# Side-chain variants of a minibinder against an Aequorivita KTSC domain-containing protein

The target was a KTSC domain-containing protein from Aequorivita.

Target sequence: MIFKTTLALFSVFIISCGPMQNQPAGNENNSSEMEAKKMIAEGYLAGKIIYSNLKDDCEYTIQLESGERGIYYVDPVNLKEKFKQENQAVWVKYNGLRQMNRCNKAIPVEVTSIVNRTE

Starting binder sequence: SMLEEFLSRFPPEEREENKRFVRISSGVEAQYNSLLRRGYELGLITEEEVEELYDRYPSAFGVLASKEEIEEMKRILDEFLQ

All structures and binding outcomes described here were predicted by computation, and none was measured.

## 1. I to R at position 70

In helix 5 of the starting binder, I70 only grazed target R69. With arginine there, the variant ranked higher and became the template, the design on which further mutations were made. R70 formed a salt bridge with target E68 and lay against R69, so the new charge pair apparently outweighed the nearby like charge. Elsewhere, binder R20, S34 and L36 gained contacts with target D56, N104 and M100, respectively, while binder V50 left M100.

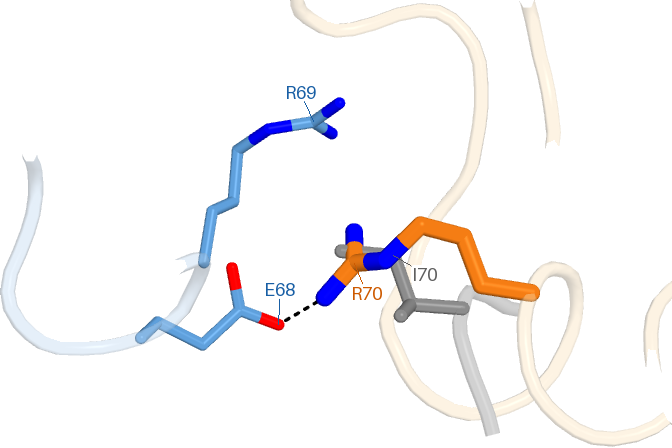
I to R at position 70 beside target E68 and R69, with the old side chain gray, the new one orange and target residues blue. Dashes in these pictures mark polar contacts in a single prediction; some don't hold up in repeat predictions, and the text doesn't count them.

## 2. R to L at position 37 and G to L at position 62

Binder R37, in helix 3, rested on target M100 and hydrogen-bonded to the backbone of N101 and R102, while the binder's loop residue G62 brushed target G96 and I107. The double mutant ranked far lower and was dropped. It could not be placed reliably on the target. Leucine cannot supply arginine's side-chain hydrogen bonds, a plausible cause, although neither mutation was tested alone.

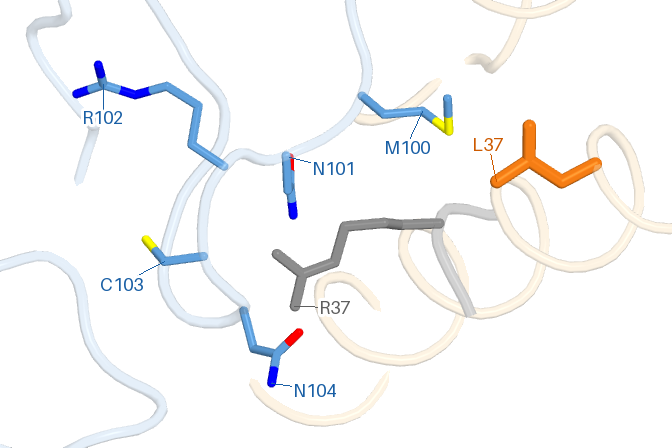
R to L at position 37, overlaid on the template's pose, with target M100 through N104.

## 3. R to K at position 70

The template's R70 paired with target E68 and leaned on R69. Lysine was predicted to bind much worse, so arginine stayed. No dependable binding geometry emerged, leaving no contacts to explain so large a loss. Positive charge alone was evidently insufficient here.

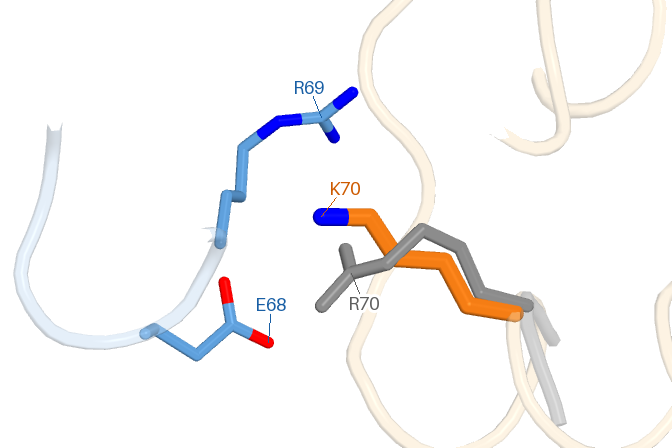
R to K at position 70, overlaid on the template's pose, with target E68 and R69.

## 4. G to Y at position 62

Lacking a side chain, binder G62 made only glancing contact with target G96 and I107. The modelled interaction became much stronger with tyrosine, which entered the template. Y62 packed against target L97 and R98, and binder V50 replaced L36 in contact with target M100. The aromatic ring probably covered surface that glycine could not reach.

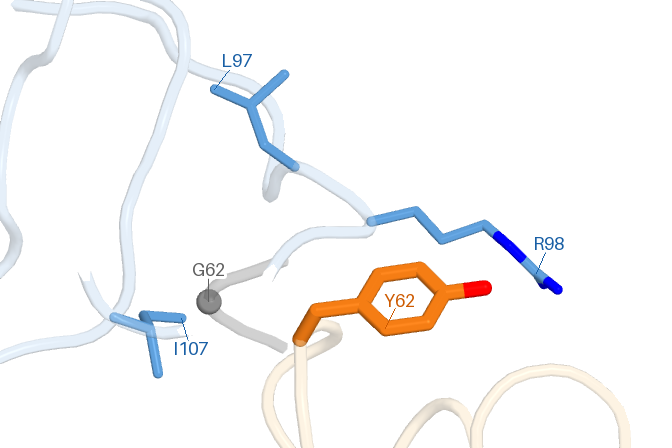
G to Y at position 62, with the old binder overlaid on the new pose, beside target L97, R98 and I107.

## 5. R to E at position 37 and E to Y at position 51

Binder R37 engaged target M100 through R102, while binder E51, in helix 4, held target R98 by a salt bridge and a hydrogen bond from its own backbone. This variant was expected to be a far weaker binder and was set aside. Its position on the target was uncertain. Reversing one charge and removing another could each have disrupted these polar contacts, but the effects could not be separated.

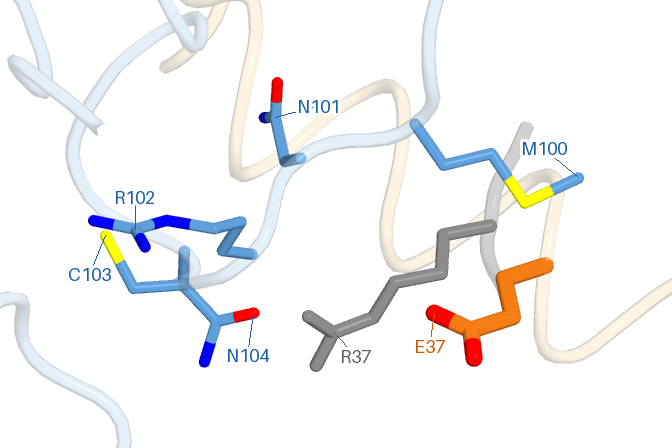
R to E at position 37, overlaid on the template's pose, with target M100 through N104.

## 6. Y to W at position 40

Y40, in the binder's helix 3, lay against target M100. Tryptophan ranked far lower, and the template kept tyrosine. W40 still touched M100, but binder Y62 lost its packing on target L97. The larger ring may have shifted the fit, though the contacts explained the size of the loss poorly.

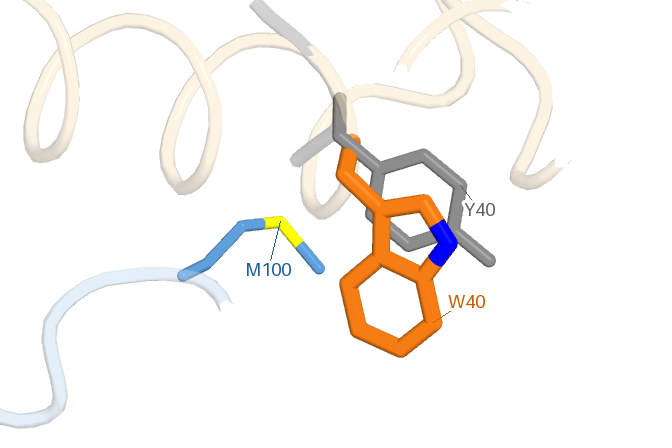
Y to W at position 40, with target M100.

## 7. D to W at position 55

From helix 4, binder D55 formed a salt bridge with target R98. Tryptophan made the modelled interaction much weaker and was not retained. W55 scarcely reached R98, suggesting that a useful charge pair had been exchanged for bulk that found little to pack against.

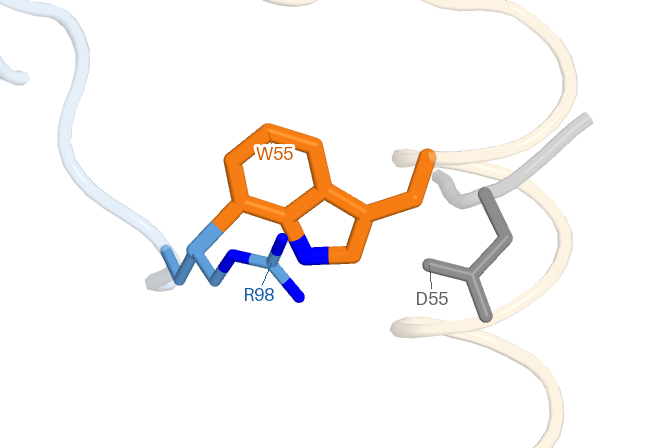
D to W at position 55, with the old binder overlaid on the new pose, beside target R98.

## 8. S to P at position 26 and K to P at position 67

The binder's loop residue S26 packed against target Y73, hydrogen-bonded to its backbone and shared a backbone-to-backbone hydrogen bond with target K105. Binder K67, in helix 5, lightly touched target E68. The variant was predicted to bind far worse and was discarded. No reliable complex was obtained. Proline restricts the backbone and lacks an amide hydrogen, so either mutation could have disturbed the interface.

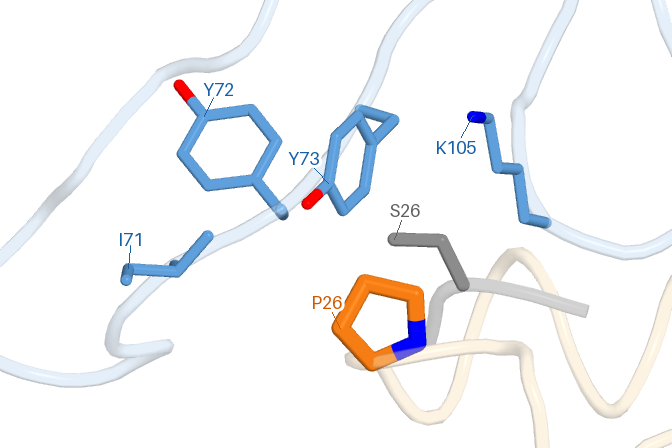
S to P at position 26, with target I71, Y72, Y73 and K105.

## 9. K to P at position 67

Here binder K67, with its marginal contact to target E68, was mutated alone. The variant ranked far below the template and was rejected, showing that this proline sufficed for a large loss. P67 had no consistent target contact. Binder L64 left target Y72, and binder S26 lost its packing on target Y73 and its bond to K105. A local backbone change may therefore have altered how the whole binder sat.

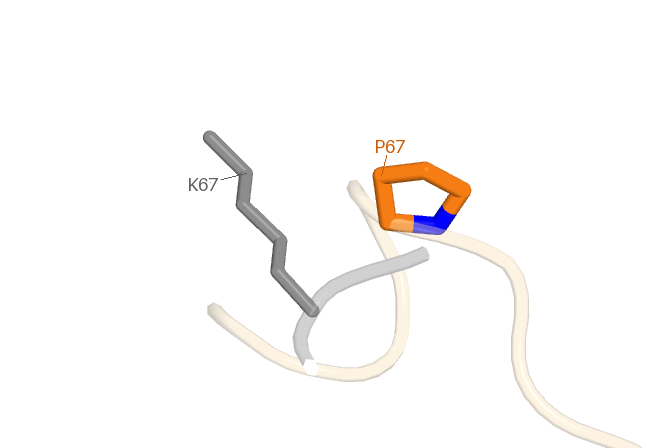
K to P at position 67, with the old binder overlaid on the new pose and no target residue near enough to draw.

## 10. I to E at position 24 and Y to F at position 54

Binder I24, in helix 2, touched target N104. Binder Y54, in helix 4, lay along target R98 and Q99 and hydrogen-bonded to the backbone of Q99 and M100. The variant was expected to be a stronger binder, and both mutations joined the template. E24 hydrogen-bonded to target N104, while F54 packed across target R98, Q99 and M100. Binder N33 also gained a bond to the target N101 backbone. The tyrosine hydroxyl thus seemed dispensable, although the gain could not be assigned to either mutation.

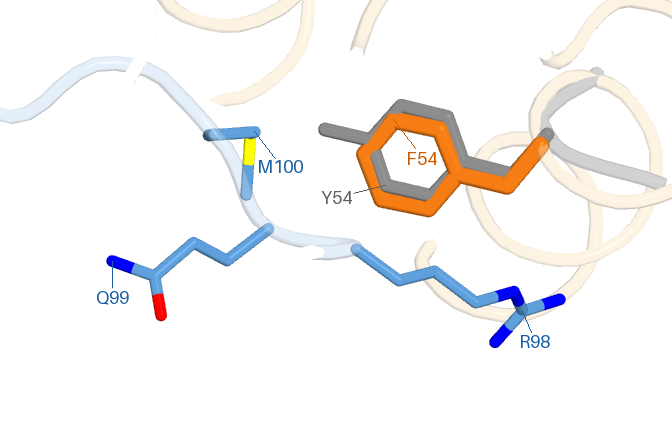
Y to F at position 54, with target R98, Q99 and M100.

## 11. S to G at position 26

Binder S26 linked target Y73 and K105. With glycine the modelled interaction became weaker, so serine remained. G26 preserved the backbone bond to K105 but neither packed against Y73 nor bonded to it. The serine side chain probably contributed through Y73, and glycine may also have loosened the loop.

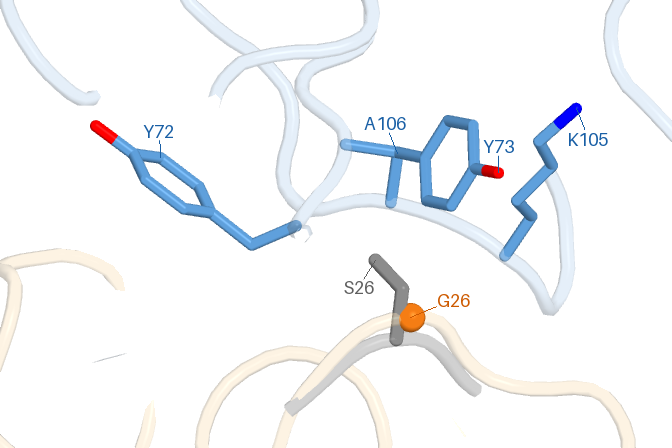
S to G at position 26, with target Y72, Y73, K105 and A106.

## 12. R to T at position 37

Binder R37 lay on target M100 and bonded to the backbone of N101 and R102. Threonine was predicted to bind much worse and was not kept. T37 retained the M100 and N101 contacts but missed R102. Binder E24 also lost its bond to target N104, and binder L64 left target R69 and Y72. Arginine's reach appeared important, consistent with the double mutants that placed leucine or glutamate here.

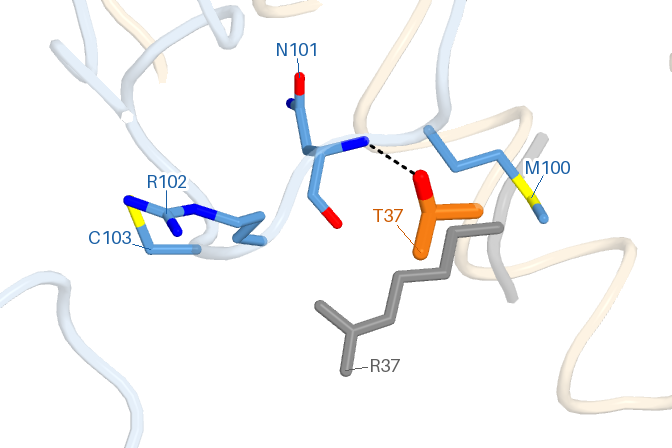
R to T at position 37, with target M100 through C103.

## 13. R to N at position 20

In this template, R20 of helix 2 only skimmed target N104. Asparagine left the ranking essentially unchanged, and the template stood. N20 made no persistent target contact, suggesting that the position contributed little in this background.

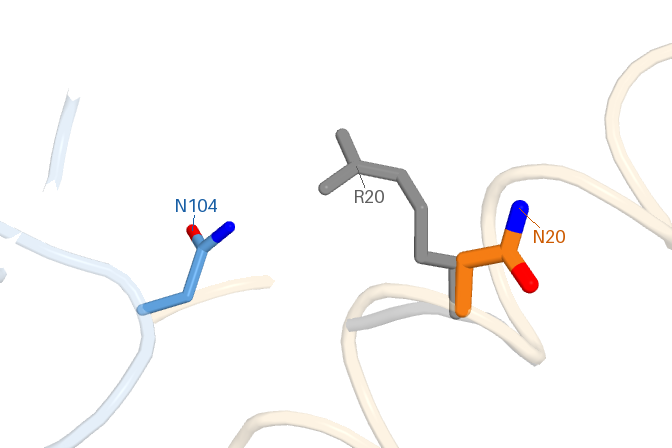
R to N at position 20, with target N104.

## 14. F to I at position 21

F21, also in the binder's helix 2, rested against target N104. The isoleucine variant ranked higher and became the template. I21 kept that contact, while binder S34 gained packing on N104 and binder R20 formed a salt bridge with target D56. The smaller side chain may have let its neighbours settle closer to the target.

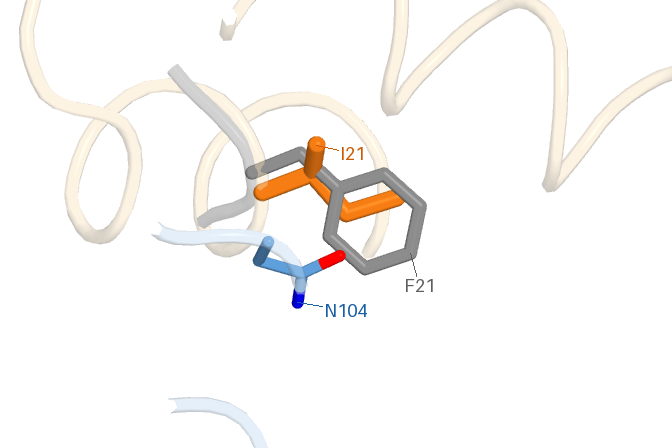
F to I at position 21, with target N104.

## 15. N to W at position 33

Binder N33, in helix 3, packed against target M100 and N101 and hydrogen-bonded to the N101 side chain and the backbone of Q99 and N101. Tryptophan gave a much weaker modelled interaction and was dropped. W33 reached target I107 and P108 and kept the Q99 bond, but the bonds to N101 disappeared, including that from binder A30. Added packing apparently could not replace this polar network.

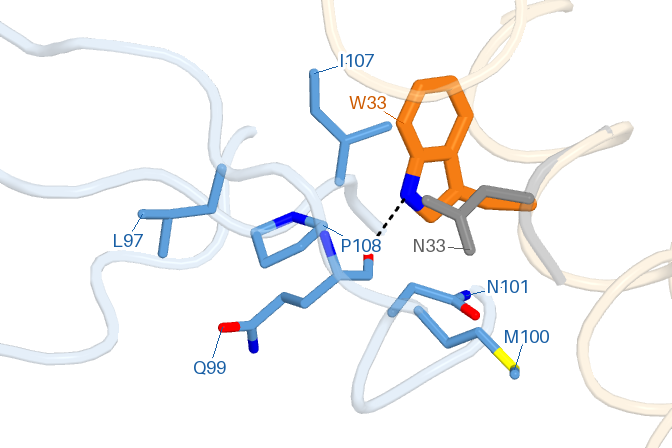
N to W at position 33, with target L97, Q99, M100, N101, I107 and P108.

## 16. S to T at position 25 and A to L at position 30

The binder's loop residue S25 hydrogen-bonded to the target N104 backbone. Binder A30, in helix 3, touched target A106 and bonded through its own backbone to N101. The pair ranked far lower and was not carried forward. T25 merely packed against N104, and L30 spread over target N104 through I107 without the N101 bond. Binder R20, I21 and E24 also lost contacts. Crowding was a likely cause, though neither mutation was isolated.

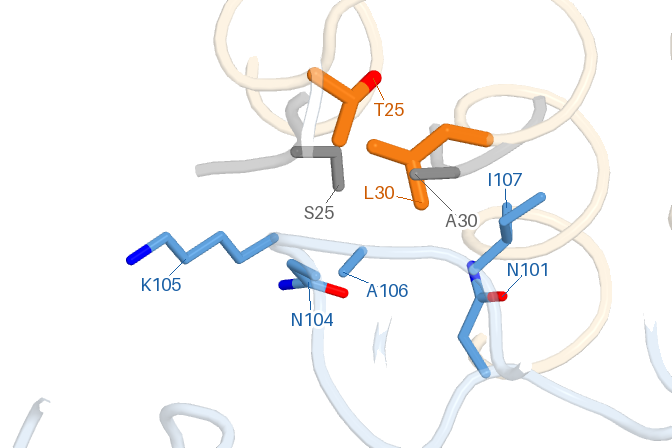
A to L at position 30 and S to T at position 25, with target N101 and N104 through I107.

## 17. E to N at position 51

Binder E51 held target R98 through both its charge and its backbone. Asparagine was predicted to bind about equally well, and glutamate stayed. N51 kept the backbone bond and replaced the salt bridge with a hydrogen bond. A neutral polar group may have sufficed because binder D55 still paired with R98.

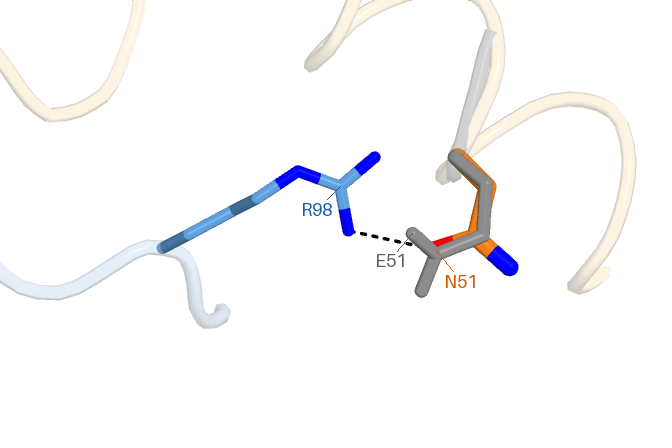
E to N at position 51, with target R98.

## 18. E to F at position 24 and Y to F at position 40

Binder E24 hydrogen-bonded to target N104 but sat near the like charge of D56, while binder Y40 touched target M100. The variant ranked about level with the template and did not replace it. F24 packed against target D56, D57, N104 and K105, and F40 stayed on M100. New packing and relief of repulsion may have balanced the lost hydrogen bond, although opposing effects of the two mutations remained possible.

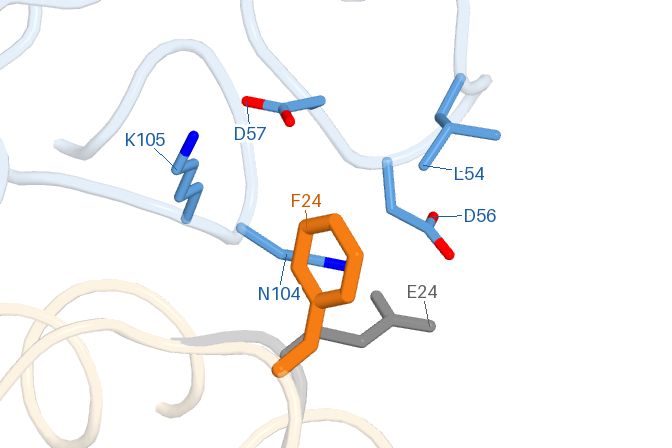
E to F at position 24, with target L54, D56, D57, N104 and K105.

## The resulting design and the target's preferences

Variant 14 was the best overall and ranked far above the start. It carried F to I at position 21, I to E at position 24, Y to F at position 54, G to Y at position 62 and I to R at position 70.

Final binder sequence: SMLEEFLSRFPPEEREENKRIVRESSGVEAQYNSLLRRGYELGLITEEEVEELFDRYPSAFYVLASKEEREEMKRILDEFLQ

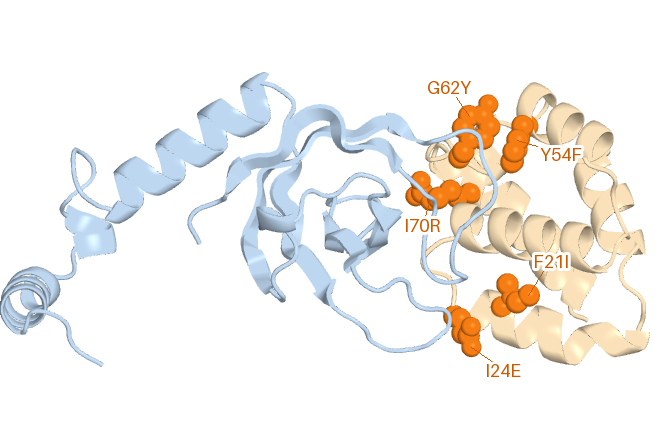
The final complex, with the target pale blue, the binder pale orange and side chains that differ from the start as orange spheres.

The predictions favored a binder that followed the target loop from L97 to A106. In the binder, N33 and the long R37 supplied hydrogen bonds to that loop, acidic D55 paired with target R98, and aromatic rings at positions 40, 54 and 62 covered target L97 through M100. Around this core, the preferred binder residues were isoleucine at position 21, serine at 26 and arginine at 70, the last facing target E68. Binder positions 20 and 51 tolerated asparagine, and position 24 accepted polar or aromatic side chains within paired mutations.

The predictions disfavored replacing binder R37, lysine at position 70, proline at 67, glycine at 26, tryptophan at 33, 40 or 55, and enlarging positions 25 and 30 together. Added bulk was favored where it reached uncovered surface, as with tyrosine at 62, and disfavored where it displaced the binder's polar contacts with target R98 or N101.